The binder covers a broad surface of liver basic fatty acid-binding protein 10b from Cypriniformes, made up of a largely hydrophobic helical region, the neighbouring β-strands and several loops bearing charged side chains. It is a 63-residue minibinder whose first helix lies along the target's helices and loops, while its second helix and the loop after it reach the strands.

Target sequence: MAVDFNGSWKLYEQENAEEFLRALSAPEHYIRMLQEVRPVTVIRQQGEEFSISVQTALRSNTNTFRIGTESEFTTLDGQKINATARLIDGKIVIESEKFTHVRELRDGEMLETLTAGHVTFIRRSRRI

Starting binder sequence: NEDETEEERDERMFRSFLRFARAFQRAVENGEGDEEKFERARTFLAIYSILMTYSAEAAAKVD

Computed backbone of the complex, before any changes:
Amino acid sequence: MAVDFNGSWKLYEQENAEEFLRALSAPEHYIRMLQEVRPVTVIRQQGEEFSISVQTALRSNTNTFRIGTESEFTTLDGQKINATARLIDGKIVIESEKFTHVRELRDGEMLETLTAGHVTFIRRSRRI
Amino acid sequence: NEDETEEERDERMFRSFLRFARAFQRAVENGEGDEEKFERARTFLAIYSILMTYSAEAAAKVD
């Protein structure tokens, strides 16, 4: 069954963010600031190609990928991260050496699950 | 701060994240820290750079 991720998705809830970020040694003030961020994720899906844009009030960043193809991302601190996106049971699964990020649709909403080591962080977004 | 617009909040949060990333990069270059802590911070920066709009290209445009 094809799952349709197309749309604009507004973040409204984050679960377990503090435990997750502390396990990753995030600065305490940033842990609090994260809970204030409510980005919109714009997804365009065409065949096996995806364009995912994360947008805030002043900024956007778009990542385009094809299912089954390894992509390279460069972080703010200059790391090169290789990750492969797959569709598994209707979910977008992005796996890298450091973490796994799963997007799925449930009851008309988008759920993101991030796992790094033994900690998990969940984000929930509504279609707008 | 409590009357902050969404744009002002976005700018404040981005610059705070960028200061952290740059300070972390300097600490690594100077050997000023614990390697295990560095690796966890690298994972944090990787996750957030990818999930949010915080990229090296965006940082270059902020000045």

All structures and binding outcomes here are computational estimates, and none has been measured. Each mutant is made from the baseline, meaning the best design up to that point, and is compared with it. The starting binder is the initial baseline.

D10→L/R40→W changes a charged residue on each of the binder's two main helices. D10 hydrogen-bonds to target T56 and the L58 backbone, rests against A57 and L58, and forms a salt bridge with R59. Binder R40 lies against target L24 and hydrogen-bonds to S25. The pair is predicted to be highly detrimental to binding. The mutant cannot be placed reliably on the target, so its contacts are unknown. Replacing polar partners with hydrophobic groups is a plausible cause, though neither mutation can be blamed alone.

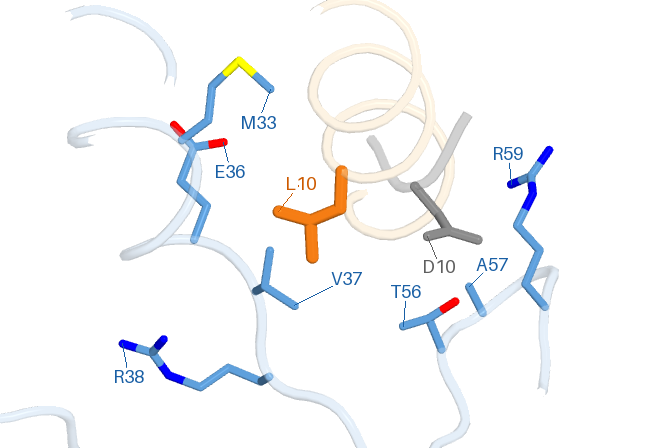
D10→L laid onto the baseline pose near target T56, A57 and R59, with the old side chain in gray, the new one in orange and target residues in blue. Dashes in these pictures mark polar contacts in a single prediction; some don't hold up in repeat predictions, and the text doesn't count them.

F24→P replaces a helix 1 residue that only grazes target D77. The mutant is likely a poorer binder than the baseline. Proline makes no lasting target contact, and since it lacks the amide hydrogen a helix needs, the cost may come from distorting the binder itself.

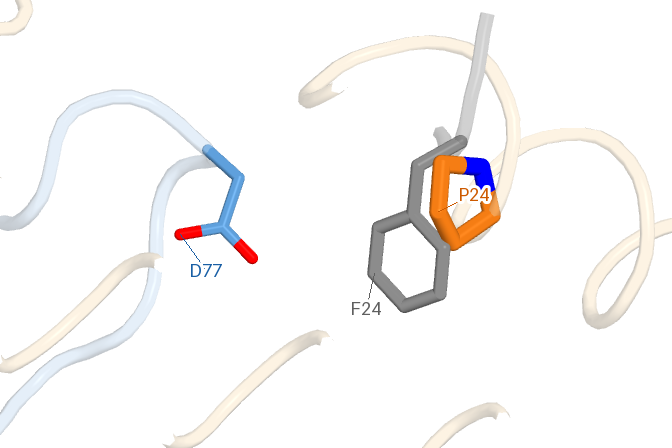
F24→P beside target D77.

F20→W enlarges the binder ring that sits against target P27. The prediction is a hit comparable to the baseline. Tryptophan meets the same proline and finds no further partner, which suggests that its extra surface goes unused.

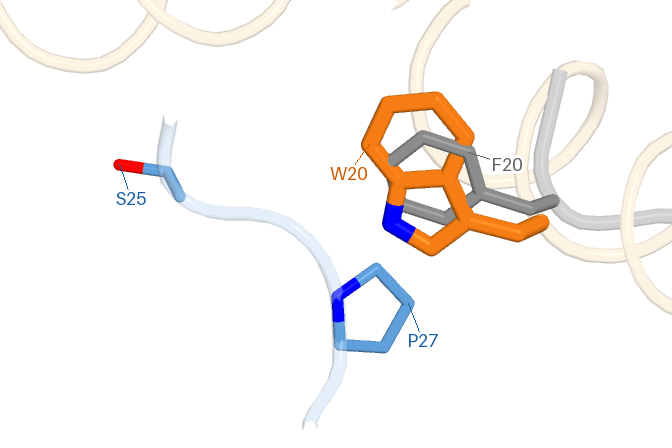
F20→W with target S25 and P27.

D10→E lengthens the binder acid that engages the target loop from T56 to R59. Swapping it in is expected to leave an equally good binder. Glutamate rests against target V54 and T56 but gives up the aspartate's hydrogen bonds and salt bridge. That exact network therefore seems dispensable, at least while the position stays acidic.

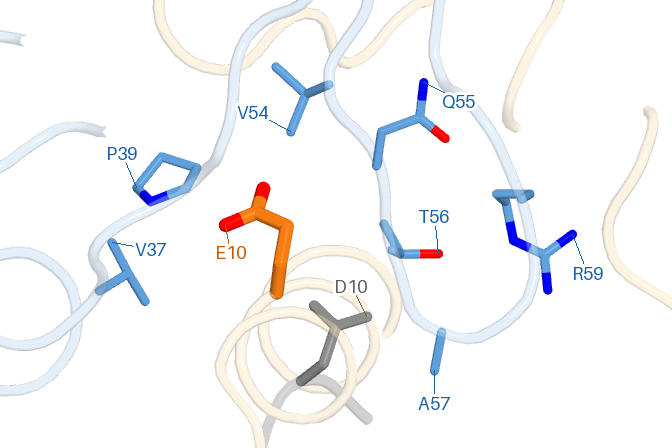
D10→E among target V54, T56, A57 and R59.

T53→G removes a side chain from the loop after binder helix 2, where threonine presses against target V54, Q55, S60 and N61. The mutation is predicted to be highly beneficial for binding, and this mutant becomes the baseline. Glycine only brushes target V54, R59, S60 and N61, while binder S55 gains contact with N61. The branched threonine may crowd this spot, and a smaller, more flexible residue may let the loop settle against the strands.

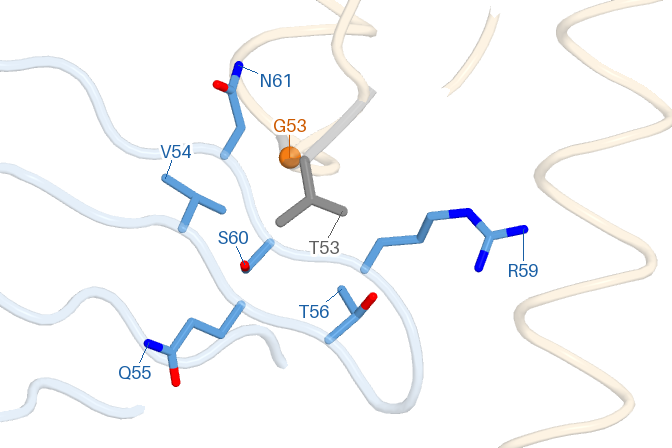
T53→G with target V54, Q55, S60 and N61.

L18→V shortens a helix 1 side chain that leans on target L76. The result is likely a better binder by prediction, and it is carried forward. Valine hardly reaches L76, but farther along the helix binder R9 gains contact with target M33 and a salt bridge to E36, and binder M13 trades target V37 for H29. The smaller residue may allow the whole helix to seat differently.

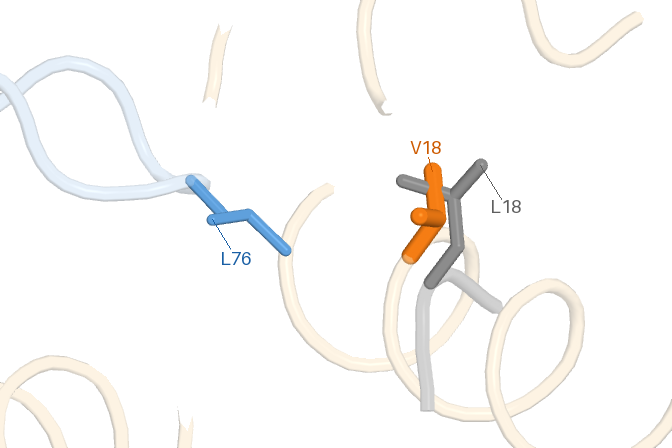
L18→V beside target L76.

A46→V adds bulk in helix 2, where alanine lightly touches target T75, I81 and F99. It is modelled as a comparable hit and is not kept. Valine fits more closely against all three, while binder A21 loses target D77 and binder F44 loses target L24. The local gain may be offset by those losses.

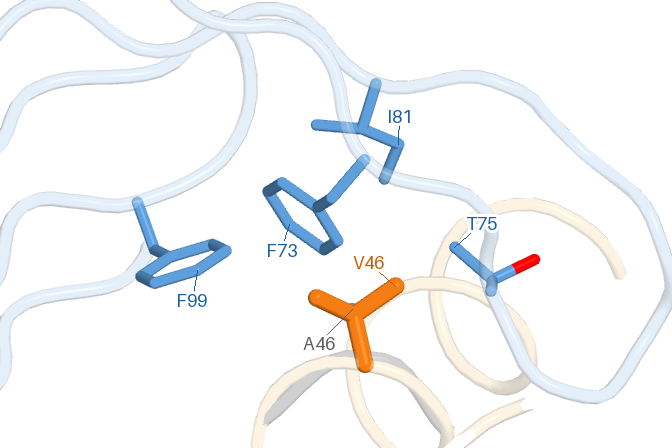
A46→V among target F73, T75, I81 and F99.

K37→E/A41→I alters two helix 2 positions: K37 has no stable partner on the target, and A41 just reaches target L24. Swapping in both is expected to make a stronger binder, and the pair joins the baseline. E37 hydrogen-bonds to target S25, and I41 skims target L24 and S25. The new hydrogen bond or the added hydrophobic bulk could each help, but neither mutation is tested separately.

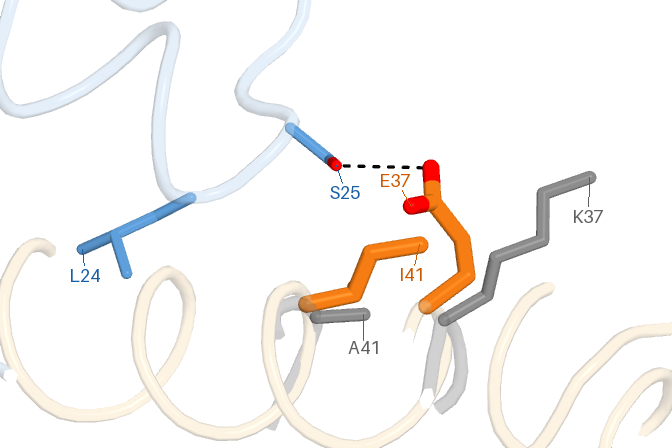
K37→E/A41→I with target L24 and S25.

T43→I makes a binder residue lying against target L24 and K98 fully hydrophobic. The change is predicted to be neutral for binding. Isoleucine keeps both neighbours, so either β-branched side chain appears adequate, and threonine stays.

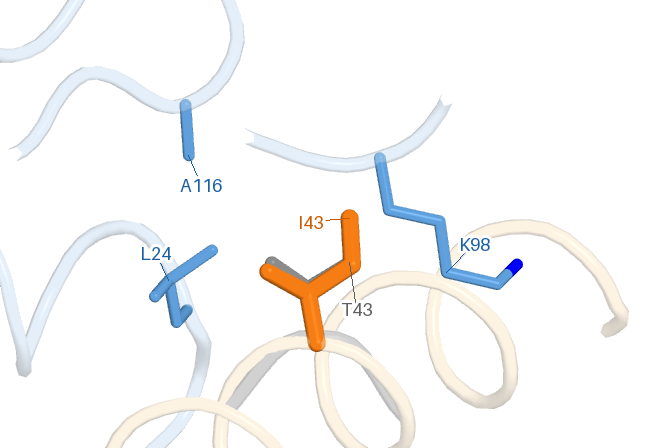
T43→I with target L24, K98 and A116.

S49→A removes a hydroxyl from helix 2, where serine now makes only glancing contact with target L76. The mutant is likely on par with the baseline. Alanine touches L76 just as lightly, suggesting that the hydroxyl contributes little in this background.

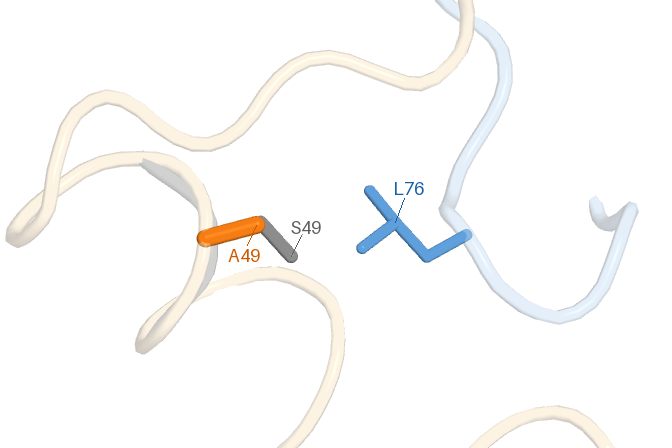
S49→A beside target L76.

G53→S puts a small side chain on the binder glycine that brushes target V54, R59, S60 and N61. The computed result is a comparable hit, and glycine is retained. Serine hydrogen-bonds to the target V54 backbone and nestles against the other three. Its own backbone bonds to N61, while binder Y54 loses its bond to that residue. As serine is tolerated, the trouble with threonine probably lies in its extra methyl branch.

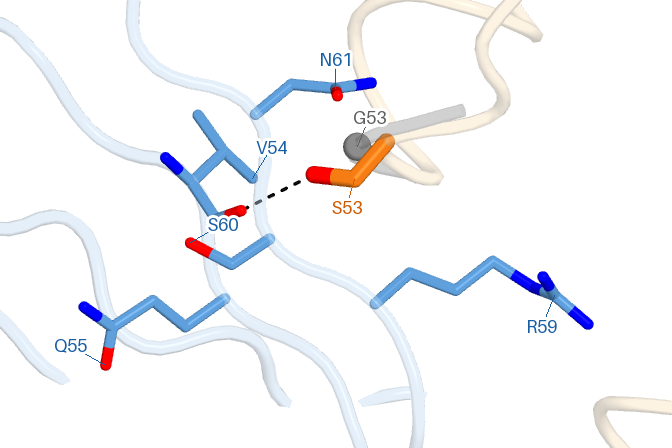
G53→S among target V54, R59, S60 and N61.

F17→H puts a more polar ring in helix 1, where phenylalanine contacts target Y30 and L76. Swapping it in is predicted to leave a weaker binder. Histidine keeps both neighbours and even hydrogen-bonds to Y30, but binder M13 loses target H29 and Y30, and binder R9 loses target M33. The site seems to prefer a hydrophobic ring, perhaps because the new bond does not repay the cost of taking histidine out of water.

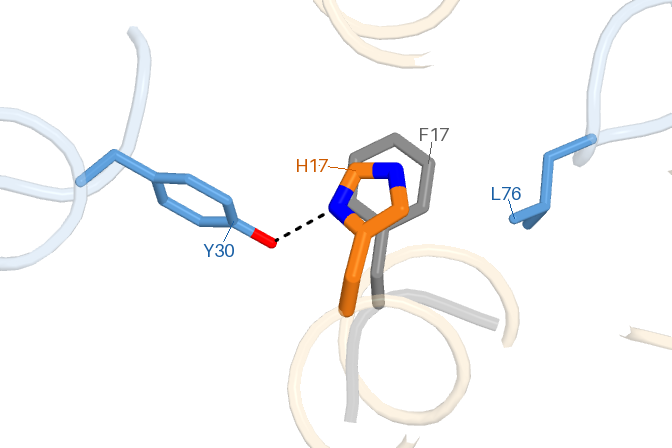
F17→H with target Y30 and L76.

S55→N changes a binder loop residue that rests on target N61. In the model it is neutral for binding. Asparagine stays against N61 and hydrogen-bonds to the target S60 backbone, but the backbone of binder Y54 loses its bond to N61. One polar contact apparently substitutes for another.

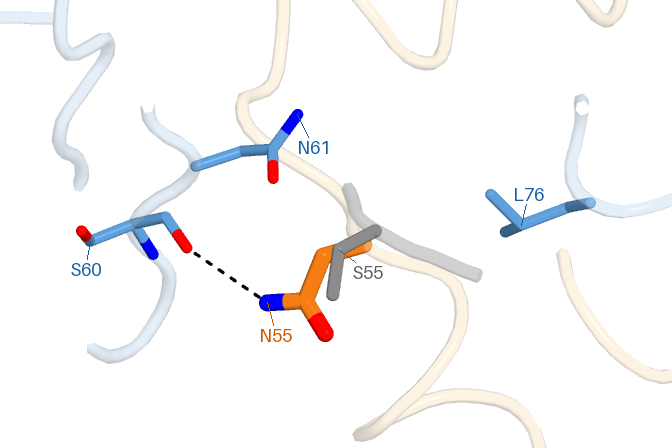
S55→N with target S60, N61 and L76.

Q25→K/M52→Q combines a helix 1 position that grazes target D77 with a helix 2 position lying against target M33, L34 and V37. The double mutant is expected to be on par with the baseline. K25 makes closer contact with D77, though no salt bridge, and Q52 keeps only L34. Both mutations may be minor, or a gain and a loss may cancel.

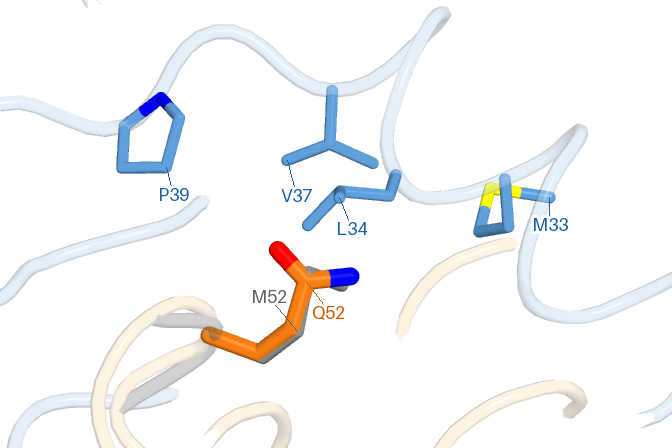
M52→Q among target M33, L34, V37 and P39.

M13→L replaces a flexible binder side chain that spans target H29, Y30 and M33. The prediction is a comparable hit. Leucine holds Y30 and M33 but not H29, while binder R9 loses its salt bridge to target E36 and binder A21 loses target L76 and D77. Hydrophobic cover of Y30 and M33 may be enough here, although the contacts do not explain why the other losses carry no clear cost.

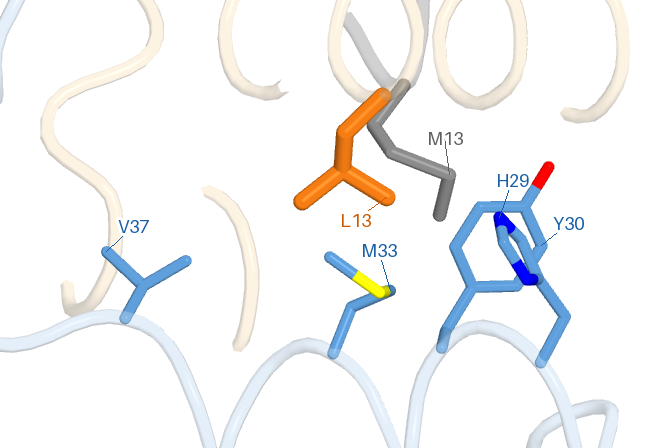
M13→L with target H29, Y30, M33 and V37.

Q25→Y places an aromatic ring where the binder's glutamine only just meets target D77. This swap is expected to give an equally good binder. Tyrosine lies against D77 and binder A56 reaches target T74, but binder A21 loses target L76 and D77. Contact seems to be redistributed with no net benefit.

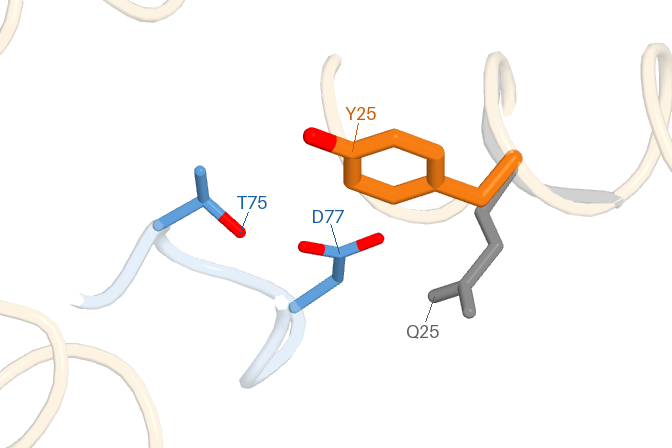
Q25→Y with target T75 and D77.

A21→I/S55→Q enlarges two binder residues, A21 against target L76 and D77, and S55 against target N61. Together they are predicted to be detrimental to binding. Both keep their neighbours, and Q55 adds a hydrogen bond to N61, but contacts shift along helix 1: binder R9 loses target M33, and binder M13 moves from target H29 to L34. Isoleucine may be too bulky for the alanine's place, though the glutamine could also be responsible.

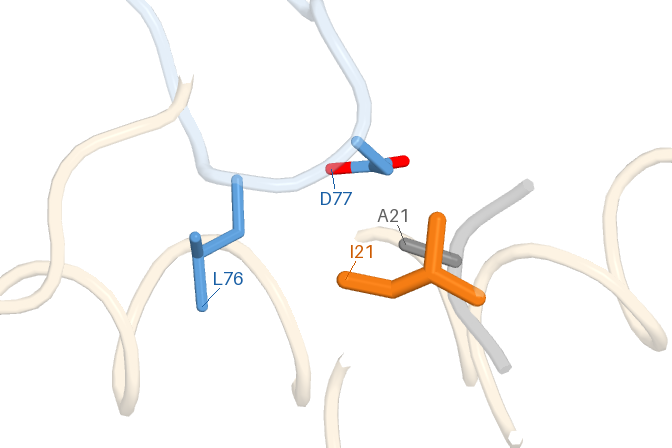
A21→I beside target L76 and D77.

Y48→F/M52→Y changes the end of binder helix 2. Y48 contacts target Y30 and L34 and hydrogen-bonds to the Y30 backbone, while M52 contacts target M33, L34 and V37. The mutant is modelled as on par with the baseline and is not kept. F48 lies among target F20, L21, L34 and F121. Binder Y52 rests on target L34, V37 and P39 and hydrogen-bonds to Q14 and the L34 backbone. These gains may be balanced by losses in helix 1, including the salt bridge from binder R9 to target E36.

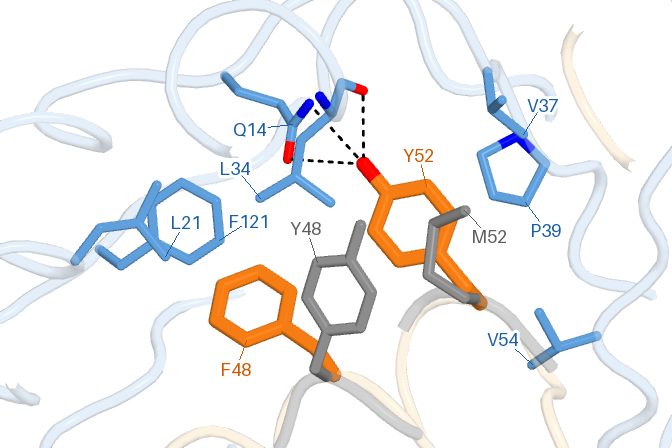
Y48→F/M52→Y among target Q14, L21, L34, V37, P39 and F121.

The best design of the series carries L18→V/K37→E/A41→I/T53→G. It is predicted to bind far better than the starting binder, and its interface is modelled with confidence.

Final binder sequence: NEDETEEERDERMFRSFVRFARAFQRAVENGEGDEEEFERIRTFLAIYSILMGYSAEAAAKVD

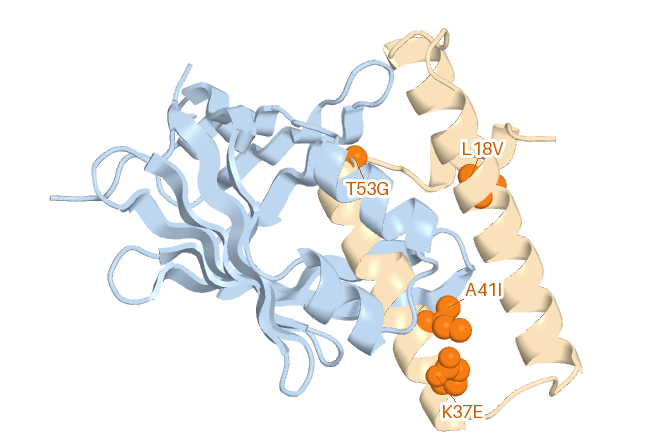
The final complex, with the target in pale blue, the binder in pale orange and the side chains that differ from the start as orange spheres.

Against this target, the predictions favor a hydrophobic centre with polar partners around it. On binder helix 1, M13, F17 and F20 gather around target Y30, and position 17 does better with phenylalanine than with histidine. On helix 2, F44, Y48 and M52 cover the target's helical region, while I47, I50 and L51 reach target strand residues including F73, F99 and F121. Around this centre, binder D10 and E11 pair with target R59, binder R9 with target E36, and binder E39 with target K98. Binder R40 and E37 both hydrogen-bond to target S25.

The predictions also favor a small, unbranched residue at binder position 53, either glycine or serine, along with valine over leucine at 18 and the combination of glutamate at 37 with isoleucine at 41. Extra bulk at 20, 25 or 46 brings no predicted gain, and an added hydrogen bond is no guarantee of one. The choices to avoid are threonine at 53, proline within helix 1 at 24, histidine at 17, and the pairs D10→L/R40→W and A21→I/S55→Q.